The target is the nitrogen fixation protein NifQ from Acidithiobacillus, and the stretch used here may be only one domain of it.

Target sequence: MKTAIYDILMSGRNPDEAFSDARFFALCISHRAMERKGNISMALGLETRQLRHLFSRYFPQIEESRSTAQCTKVYLHSAAGGTFLCQCQGKENKAPARDEETGDLVKLLLDHRAGVHQATEWVAAILAAGCLGNDHLWQDLGLTSREDLSDIIKHHFPGLYFKNTGNMKWKKFFYKQLCDQAEVRLCQAPSCAVCHDYAQCFGPEDANGWNLLAAQG

Starting minibinder sequence: MSDPEKKLEKLKEFYSEFSEYMTEEAKEIHEKIIEVVENQGFSVELLKLLLEFRKSVRESDLGDEVKELLFEPFEAVNESINALMEILDILDDD

This is the structural model for those sequences.
Amino acid sequence: MKTAIYDILMSGRNPDEAFSDARFFALCISHRAMERKGNISMALGLETRQLRHLFSRYFPQIEESRSTAQCTKVYLHSAAGGTFLCQCQGKENKAPARDEETGDLVKLLLDHRAGVHQATEWVAAILAAGCLGNDHLWQDLGLTSREDLSDIIKHHFPGLYFKNTGNMKWKKFFYKQLCDQAEVRLCQAPSCAVCHDYAQCFGPEDANGWNLLAAQG
Amino acid sequence: MSDPEKKLEKLKEFYSEFSEYMTEEAKEIHEKIIEVVENQGFSVELLKLLLEFRKSVRESDLGDEVKELLFEPFEAVNESINALMEILDILDDD
């Protein structure tokens, strides 16, 4: 579902940058912003410097509004007459407890990239962060359809896109690739419990294109 | 009715009810806000005008309770502005 944030971002987008990339970023940013769950940079899987560069490149008119936005923060919280710094962070997100997992996913994605573009690195990070969610990847990212997700994967990571010949759900596919790589590297990982989606990765594929949980949905 | 059309109705109702409590500068900005929503819907121009409106109200001699009142009717847009301001704050934290 599109939001006011999405419309504002897209209306101020840099026309010299690809529309499909800008749209992907705007959908993901608006989704995470509306969740209001801690630091949006961490929720997107980006360092603050990366997020700043993304905004400068894709949404420069939003970047230009920073000084005015700083001027208005104090009054957003002053109902009781006290001056007060913004309570934009409702709860603290701890340092990334899943850095190893997201790092492996980012590496998997980048190993199959189409070319060297900085936007591809940002897309990889955002996709990896989305894989930590509990729903279909396109839903956890705030995309409008699975086709939106497949199109961005095809554009940035064609090697992985064309390997998904069975049209497997994207999270399941990515984790299957990681698990297959771990088996090739040998010494099975006795810590598969670290990957909380591991059981879903090894669920029956063909007989259960609808695993038991999906069939009930 | 689309989401911008619903917001436009709320903005016009707010202006009709509360413009007598605004400074002349704040009225002028709010009239531009209404025009932009009418012509463009949700846009970066709207963001800039909403921030300018809040800045004008904050810097005015109005009492604190009047200032608070003037921010409330943008509630759904205020949530979007608050979310964007969180993003902008993160961009400053380098």

Every structure and every binding outcome described here is a computer prediction; nothing was measured in a laboratory.

The first mutant carries V44D + R54L, both in the binder's helix 3. Once the V44D + R54L variant is considered, binding of the binder to the target is expected to decrease sharply relative to the starting design, which stays the parent. In the parent, V44 lies against the target's G12, Q61 and I62, and its backbone hydrogen-bonds to S11. R54 rests on the target's T72 and L76. With both edits in place, the model no longer settles on a placement it trusts, so there are no new contacts to read. A likely factor is that aspartate brings a negative charge to a spot where valine was packing on the greasy I62, but the two edits came together and R54L may share the blame.

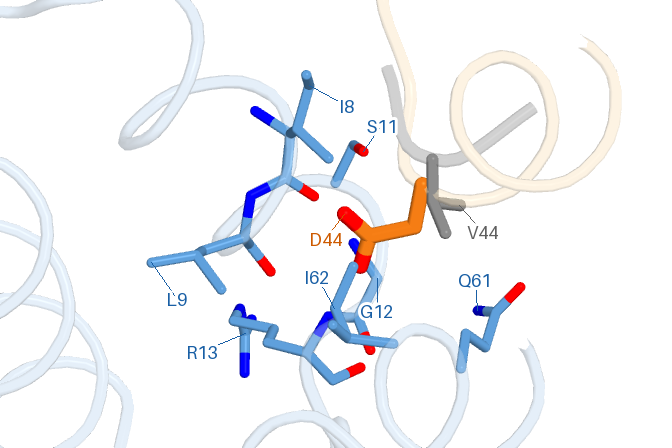
V44D laid onto the parent's pose, with the old side chain in gray, the new one in orange and target residues, including S11, G12, Q61 and I62, in blue. Here and below, any dashes link polar atoms that lie close in one sampled model; the text goes by what most predictions agree on, which may be fewer bonds.

The next mutant pairs F42H, in the loop before helix 3, with L91Y, near the end of helix 4. Binding-wise, the F42H + L91Y variant is predicted to be badly impaired, and the parent is unchanged. F42 packs on the target's A4. L91 sits among L51, R52 and F55 of the target and adds a backbone hydrogen bond to R52. Again the prediction gives no reliable pose for the mutant. Tyrosine is bulkier and more polar than leucine, which may suit the pocket lined by L51 and F55 poorly, though this pair can't show how much of the loss belongs to F42H.

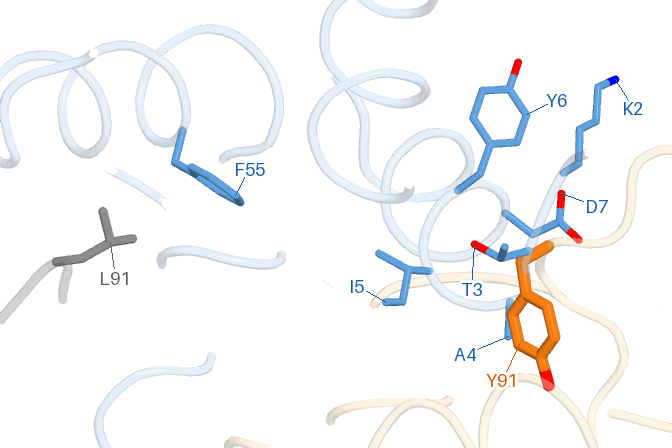
L91Y laid onto the parent's pose, with F55 and the target stretch from K2 to D7 drawn.

S80A + M85G comes next, both in helix 4. When you put S80A + M85G into the binder, predicted affinity for the target falls, a plain loss rather than a collapse, and the parent stays. S80 touches the target's I5, and M85 packs on A69. The model can't place this mutant with confidence either. Glycine has no side chain and tends to loosen a helix, so M85G is a reasonable suspect, but the pair leaves the blame unassigned.

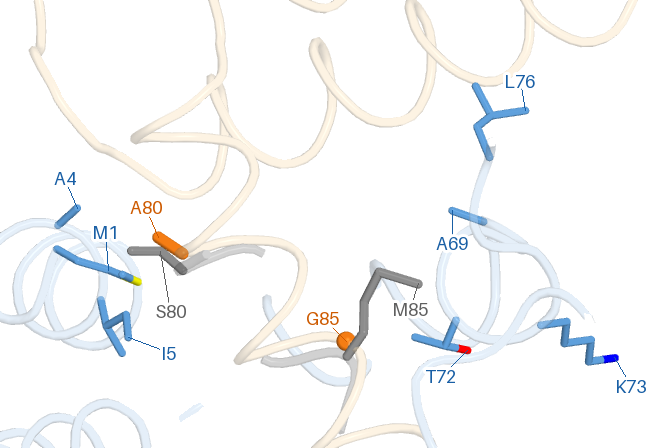
S80A and M85G, with target residues including A4, I5, A69 and K73.

The following mutant makes three edits: R58V in helix 3, and M85F and D92S in helix 4. Once the R58V + M85F + D92S variant is considered, binding of the binder to the target is expected to increase relative to the parent, so all three edits carry forward. R58 had packed on the target's C71 and Y75, with a backbone hydrogen bond to Y75; V58 keeps only the packing on Y75. F85 has no lasting contact with the target, where M85 had touched A69. D92 had formed a salt bridge with R66 and a hydrogen bond to Q70, while S92 simply rests against both. On paper the contacts shrink, so they don't explain the gain, and no single edit can claim it.

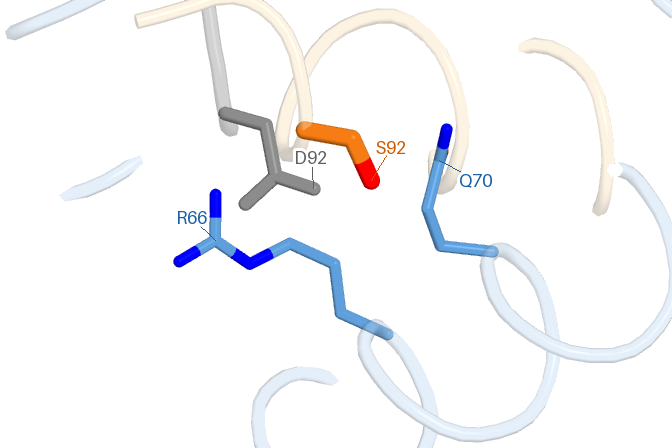
D92S, with R66 and Q70 of the target.

S80E + I90E puts two acidic residues into helix 4 of that new parent. Binding-wise, the S80E + I90E variant is predicted to be improved, and it becomes the parent. S80 had only packed on the target's I5. E80 instead hydrogen-bonds through its side chain to the backbone of A4 and packs on A4 and M34. I90 had merely grazed N39, I40 and T48; E90 packs on N39 and hydrogen-bonds to S41 and to the backbone of I40 and S41. The binder's S92 loses its packing on R66 along the way. A plausible reading is that glutamate can satisfy polar groups that serine reached less well and isoleucine could not bond at all, but the gain belongs to the pair.

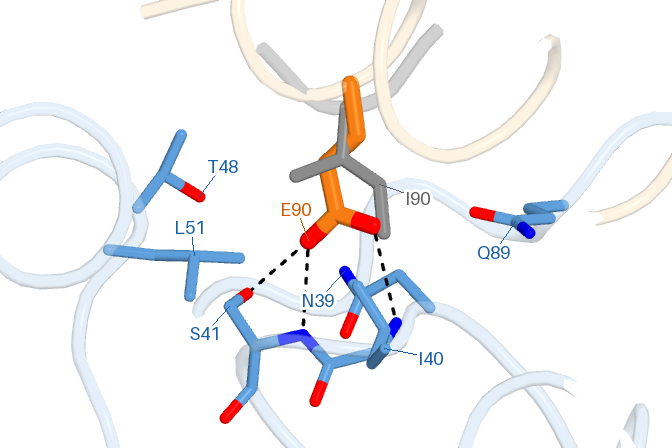
I90E, with target residues including N39, I40, S41 and T48.

The next mutant combines K67M, early in helix 4, with L84W, further along it. When you put K67M + L84W into the binder, predicted affinity for the target falls steeply, and the parent holds its place. K67 lies along the target's Y75, and L84 nestles against I5 and I8. No dependable pose emerges for the mutant. Tryptophan is far larger than leucine, so crowding against I5 and I8 is a fair guess, with K67M's share unknown.

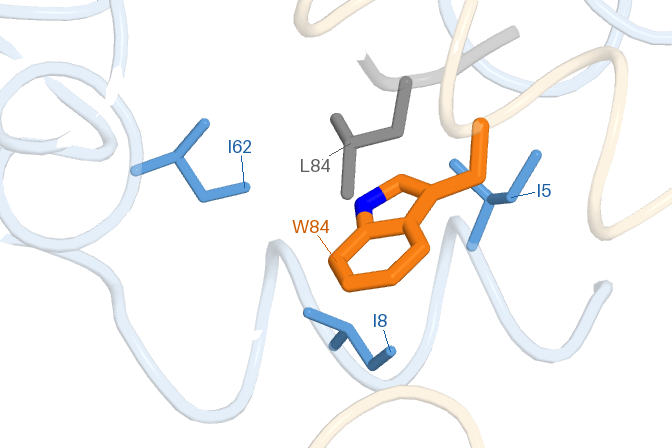
L84W, with I5, I8 and I62 of the target.

E90R is a single edit in helix 4. Once the E90R variant is considered, binding of the binder to the target is expected to decrease relative to the parent, which keeps E90. The glutamate's packing on N39 and its hydrogen bonds to I40 and S41 vanish, and R90 only brushes N39 and Q89. Elsewhere, the binder's E80 gains packing on I5, while L91 loses a backbone hydrogen bond to R66. With just one edit, the loss can be assigned to this position: probably, a long, positively charged side chain is a poor replacement for glutamate here.

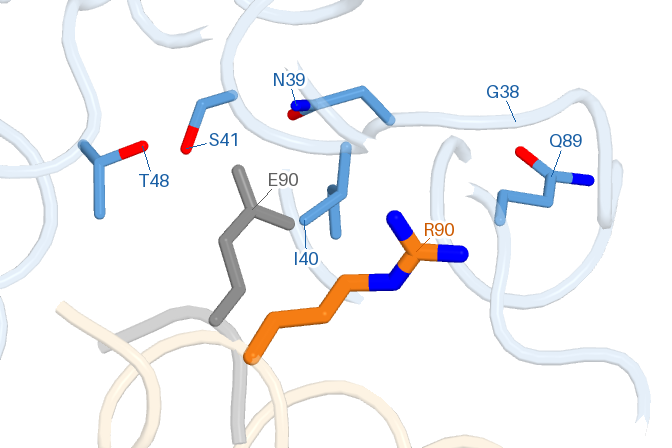
E90R, with target residues including N39, I40, S41 and Q89.

F42Y returns to the loop before helix 3. Binding-wise, the F42Y variant is predicted to be improved, and Y42 carries forward. Both side chains pack on the target's A4, so the local contact looks the same. Around it, the binder's L51 picks up S65, K67 lets go of Y75, and E80 loses its hydrogen bond to the A4 backbone and its packing on M34. These contacts don't account for the gain. All that can be said is that tyrosine keeps the aromatic ring while adding a polar hydroxyl.

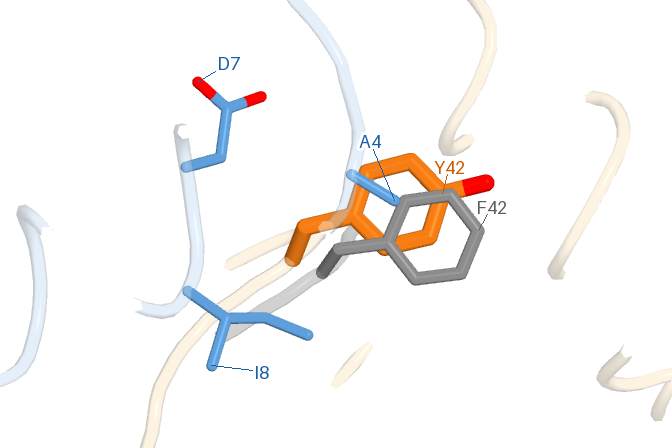
F42Y, with A4, D7 and I8 of the target.

V44I + L51Y changes two helix 3 residues. When you put V44I + L51Y into the binder, predicted affinity for the target falls, and the parent remains. I44 behaves much like V44: it keeps the backbone hydrogen bond to S11 and the packing on Q61 and I62, trading G12 for S11. Position 51 changes more. L51 had packed on the target's S65 and A69, whereas Y51 packs on T72 instead, and the binder's L88 also loses A69. The larger, more polar tyrosine is therefore the likelier culprit, though the pair doesn't prove it.

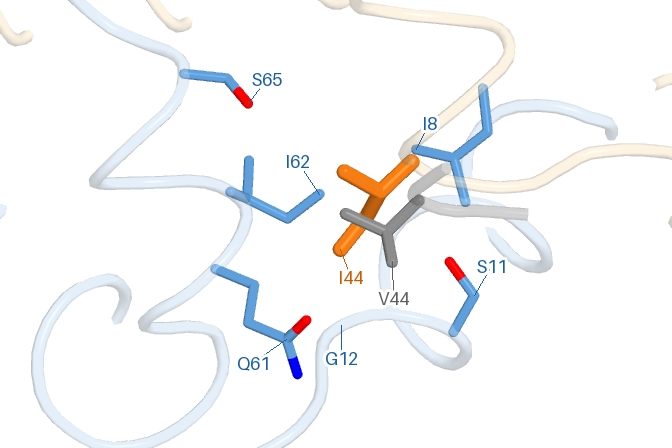
V44I, with target residues including S11, G12, Q61 and I62.

Y42F + E80R comes next, the first in the loop and the second in helix 4. Once the Y42F + E80R variant is considered, binding of the binder to the target is expected to decrease sharply relative to the parent, which is kept. In this parent, Y42 packs on the target's A4 and E80 just skims A4 and I5. The mutant has no pose worth trusting. Y42F merely restores the phenylalanine of the previous parent, so this mutant is that earlier design plus E80R. Most of the drop therefore probably comes from E80R, which swaps a negative charge for a positive one.

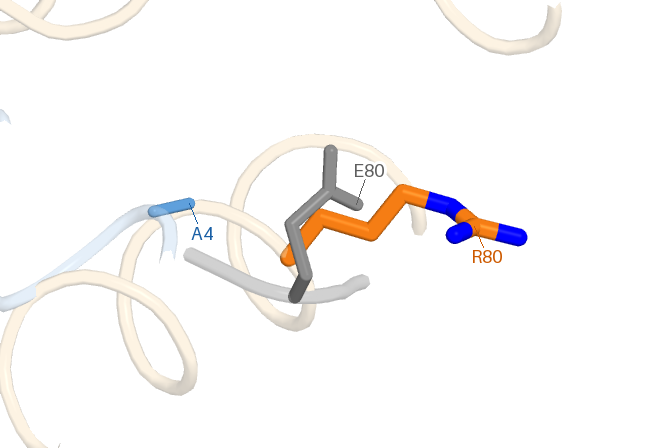
E80R laid onto the parent's pose, with A4 of the target.

E75N + D89V makes two edits in helix 4. Binding-wise, the E75N + D89V variant is predicted to be improved, and it becomes the parent. E75 had no lasting contact, while N75 hydrogen-bonds through its side chain to the backbone of the target's Y75. D89 had packed on K73; V89 packs on both K73 and A69. The whole pose shifts too: the binder's V58 now reaches V74, K67 and E68 lie against Y75, and L51 gives up S65. Valine's nonpolar side chain may suit A69 better than a charged one, but the shift and the pairing prevent a clean split of the credit.

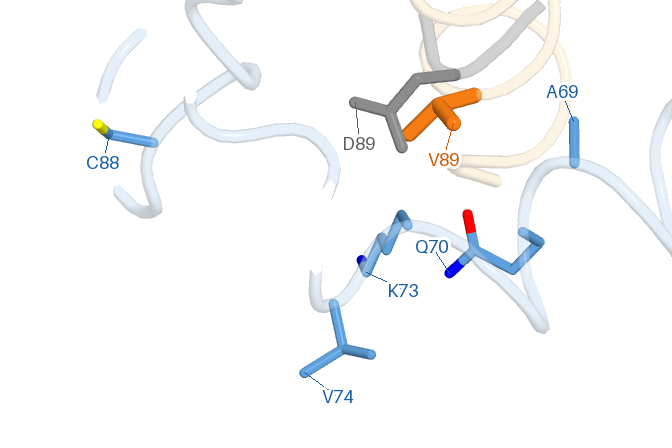
D89V, with target residues including A69, K73 and V74.

E86I + E90Q alters two more helix 4 positions. When you put E86I + E90Q into the binder, predicted affinity for the target holds, so the parent is not replaced. E86 packs on the target's L76 and F84, and I86 keeps only F84. E90's hydrogen bonds to N39, I40 and S41 disappear, leaving Q90 skimming G38, N39, I40 and T48. Nearby, V44 gains S11, V58 loses V74, and E80 loses its A4 hydrogen bond and M34. Why so many lost contacts cost nothing visible isn't clear from the structure; uncharged glutamine is at least a milder change than E90R.

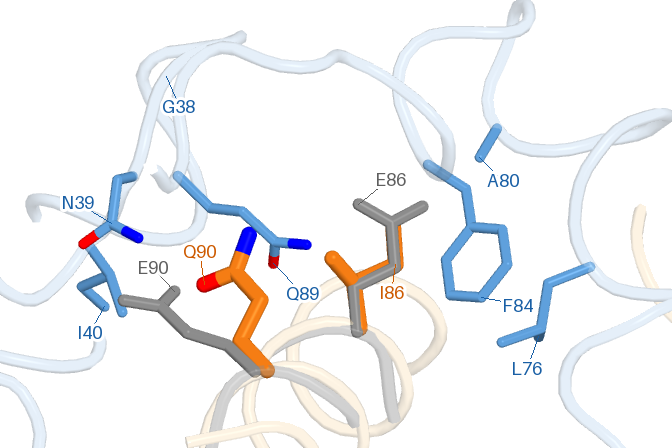
E90Q and E86I, with target residues including N39, I40, L76 and F84.

L47F is a single edit in helix 3. Once the L47F variant is considered, binding of the binder to the target is expected to stay about level with the parent, which is retained. Leucine and phenylalanine both pack on the target's I8 and I62. Small rearrangements go both ways: V44 gains S11, N75 gains a hydrogen bond to the L76 backbone and L84 gains F55, while L51 loses T68, E86 loses F84 and L91 loses R66. The likely reason for the level result is that both side chains are nonpolar.

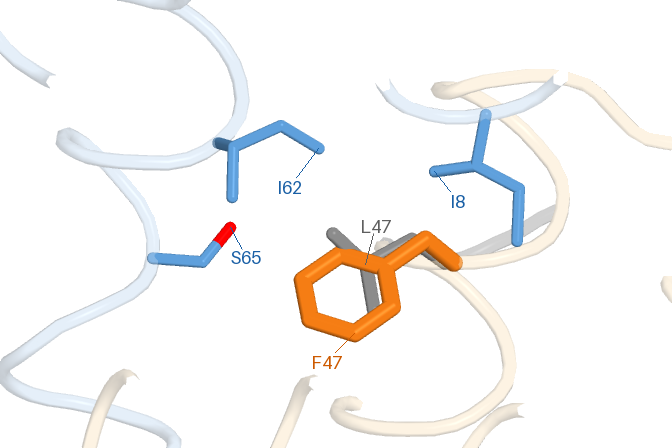
L47F, with I8, I62 and S65 of the target.

E86I now appears on its own. Binding-wise, the E86I variant is predicted to be essentially unchanged, and the parent stays. I86 keeps the packing on the target's L76 and F84 and adds L85. These neighbors are nonpolar, which probably explains why isoleucine is accepted, yet the extra contact brings no visible gain.

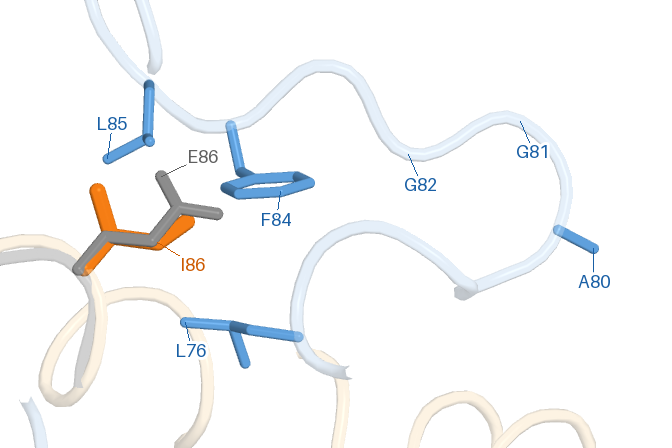
E86I, with target residues including L76, F84 and L85.

A83D + E90V again pairs two helix 4 positions. When you put A83D + E90V into the binder, predicted affinity for the target holds at about the parent's level, and the parent is kept. A83 packs on the target's A33; D83 still does, and adds packing and a salt bridge with R36. V90 drops E90's hydrogen bonds and packs on C88 instead. V44 gains S11, while V58 loses V74 and E80 loses its A4 hydrogen bond and M34. The new salt bridge may offset losses elsewhere, but the pair can't settle that.

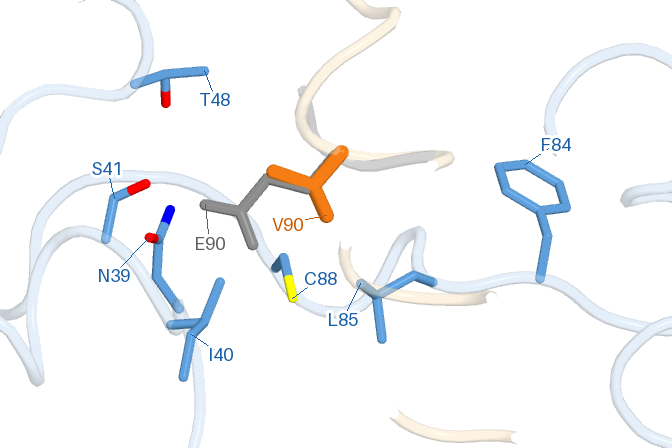
E90V, with target residues including N39, I40, S41 and C88.

The best design overall is therefore the parent set by E75N + D89V. It differs from the start by F42Y, R58V, E75N, S80E, M85F, D89V, I90E and D92S, and is predicted to bind far better.

Final minibinder sequence: MSDPEKKLEKLKEFYSEFSEYMTEEAKEIHEKIIEVVENQGYSVELLKLLLEFRKSVVESDLGDEVKELLFEPFNAVNEEINALFEILVELSDD

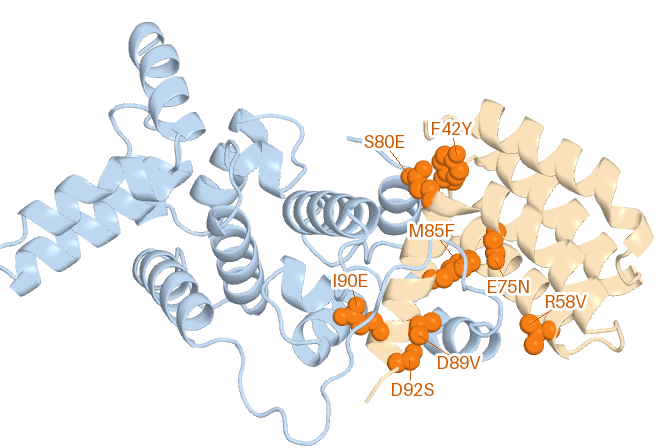
The whole final complex, with the target in pale blue, the binder in pale orange and the side chains that differ from the start as orange spheres.

What the predictions favor for this target is a nonpolar core with selected polar contacts around it. The core comes from the binder's V44, L47, L51, L84, I87, L88 and L91, which pack on target residues such as I5, I8, I40, F55, I62 and A69. Position 47 accepts leucine or phenylalanine. At 44, 51, 84 and 91, the modest aliphatic side chains are the safer choice: charge at 44, tyrosine at 51 or 91 and tryptophan at 84 all appeared in losing pairs, though none was tested alone.

Position 42, against A4, favors tyrosine ahead of phenylalanine; histidine appeared there only in a losing pair. Position 80 favors glutamate, which can reach the A4 backbone, and arginine there looks harmful. At 90, glutamate does well and arginine is worse, but glutamine and valine held level in pairs, so its hydrogen bonds seem helpful rather than essential. Position 86 takes glutamate or isoleucine equally well.

Near the target's Y75 and K73, V58, N75 and V89 belong to the best design, but their separate contributions are unknown. Salt bridges deserve similar caution: E79 with R36 and D94 with R52 are present in the final model, yet the edits that removed the bridge to R66 or added one at position 83 show that counting charge pairs alone doesn't predict the outcome.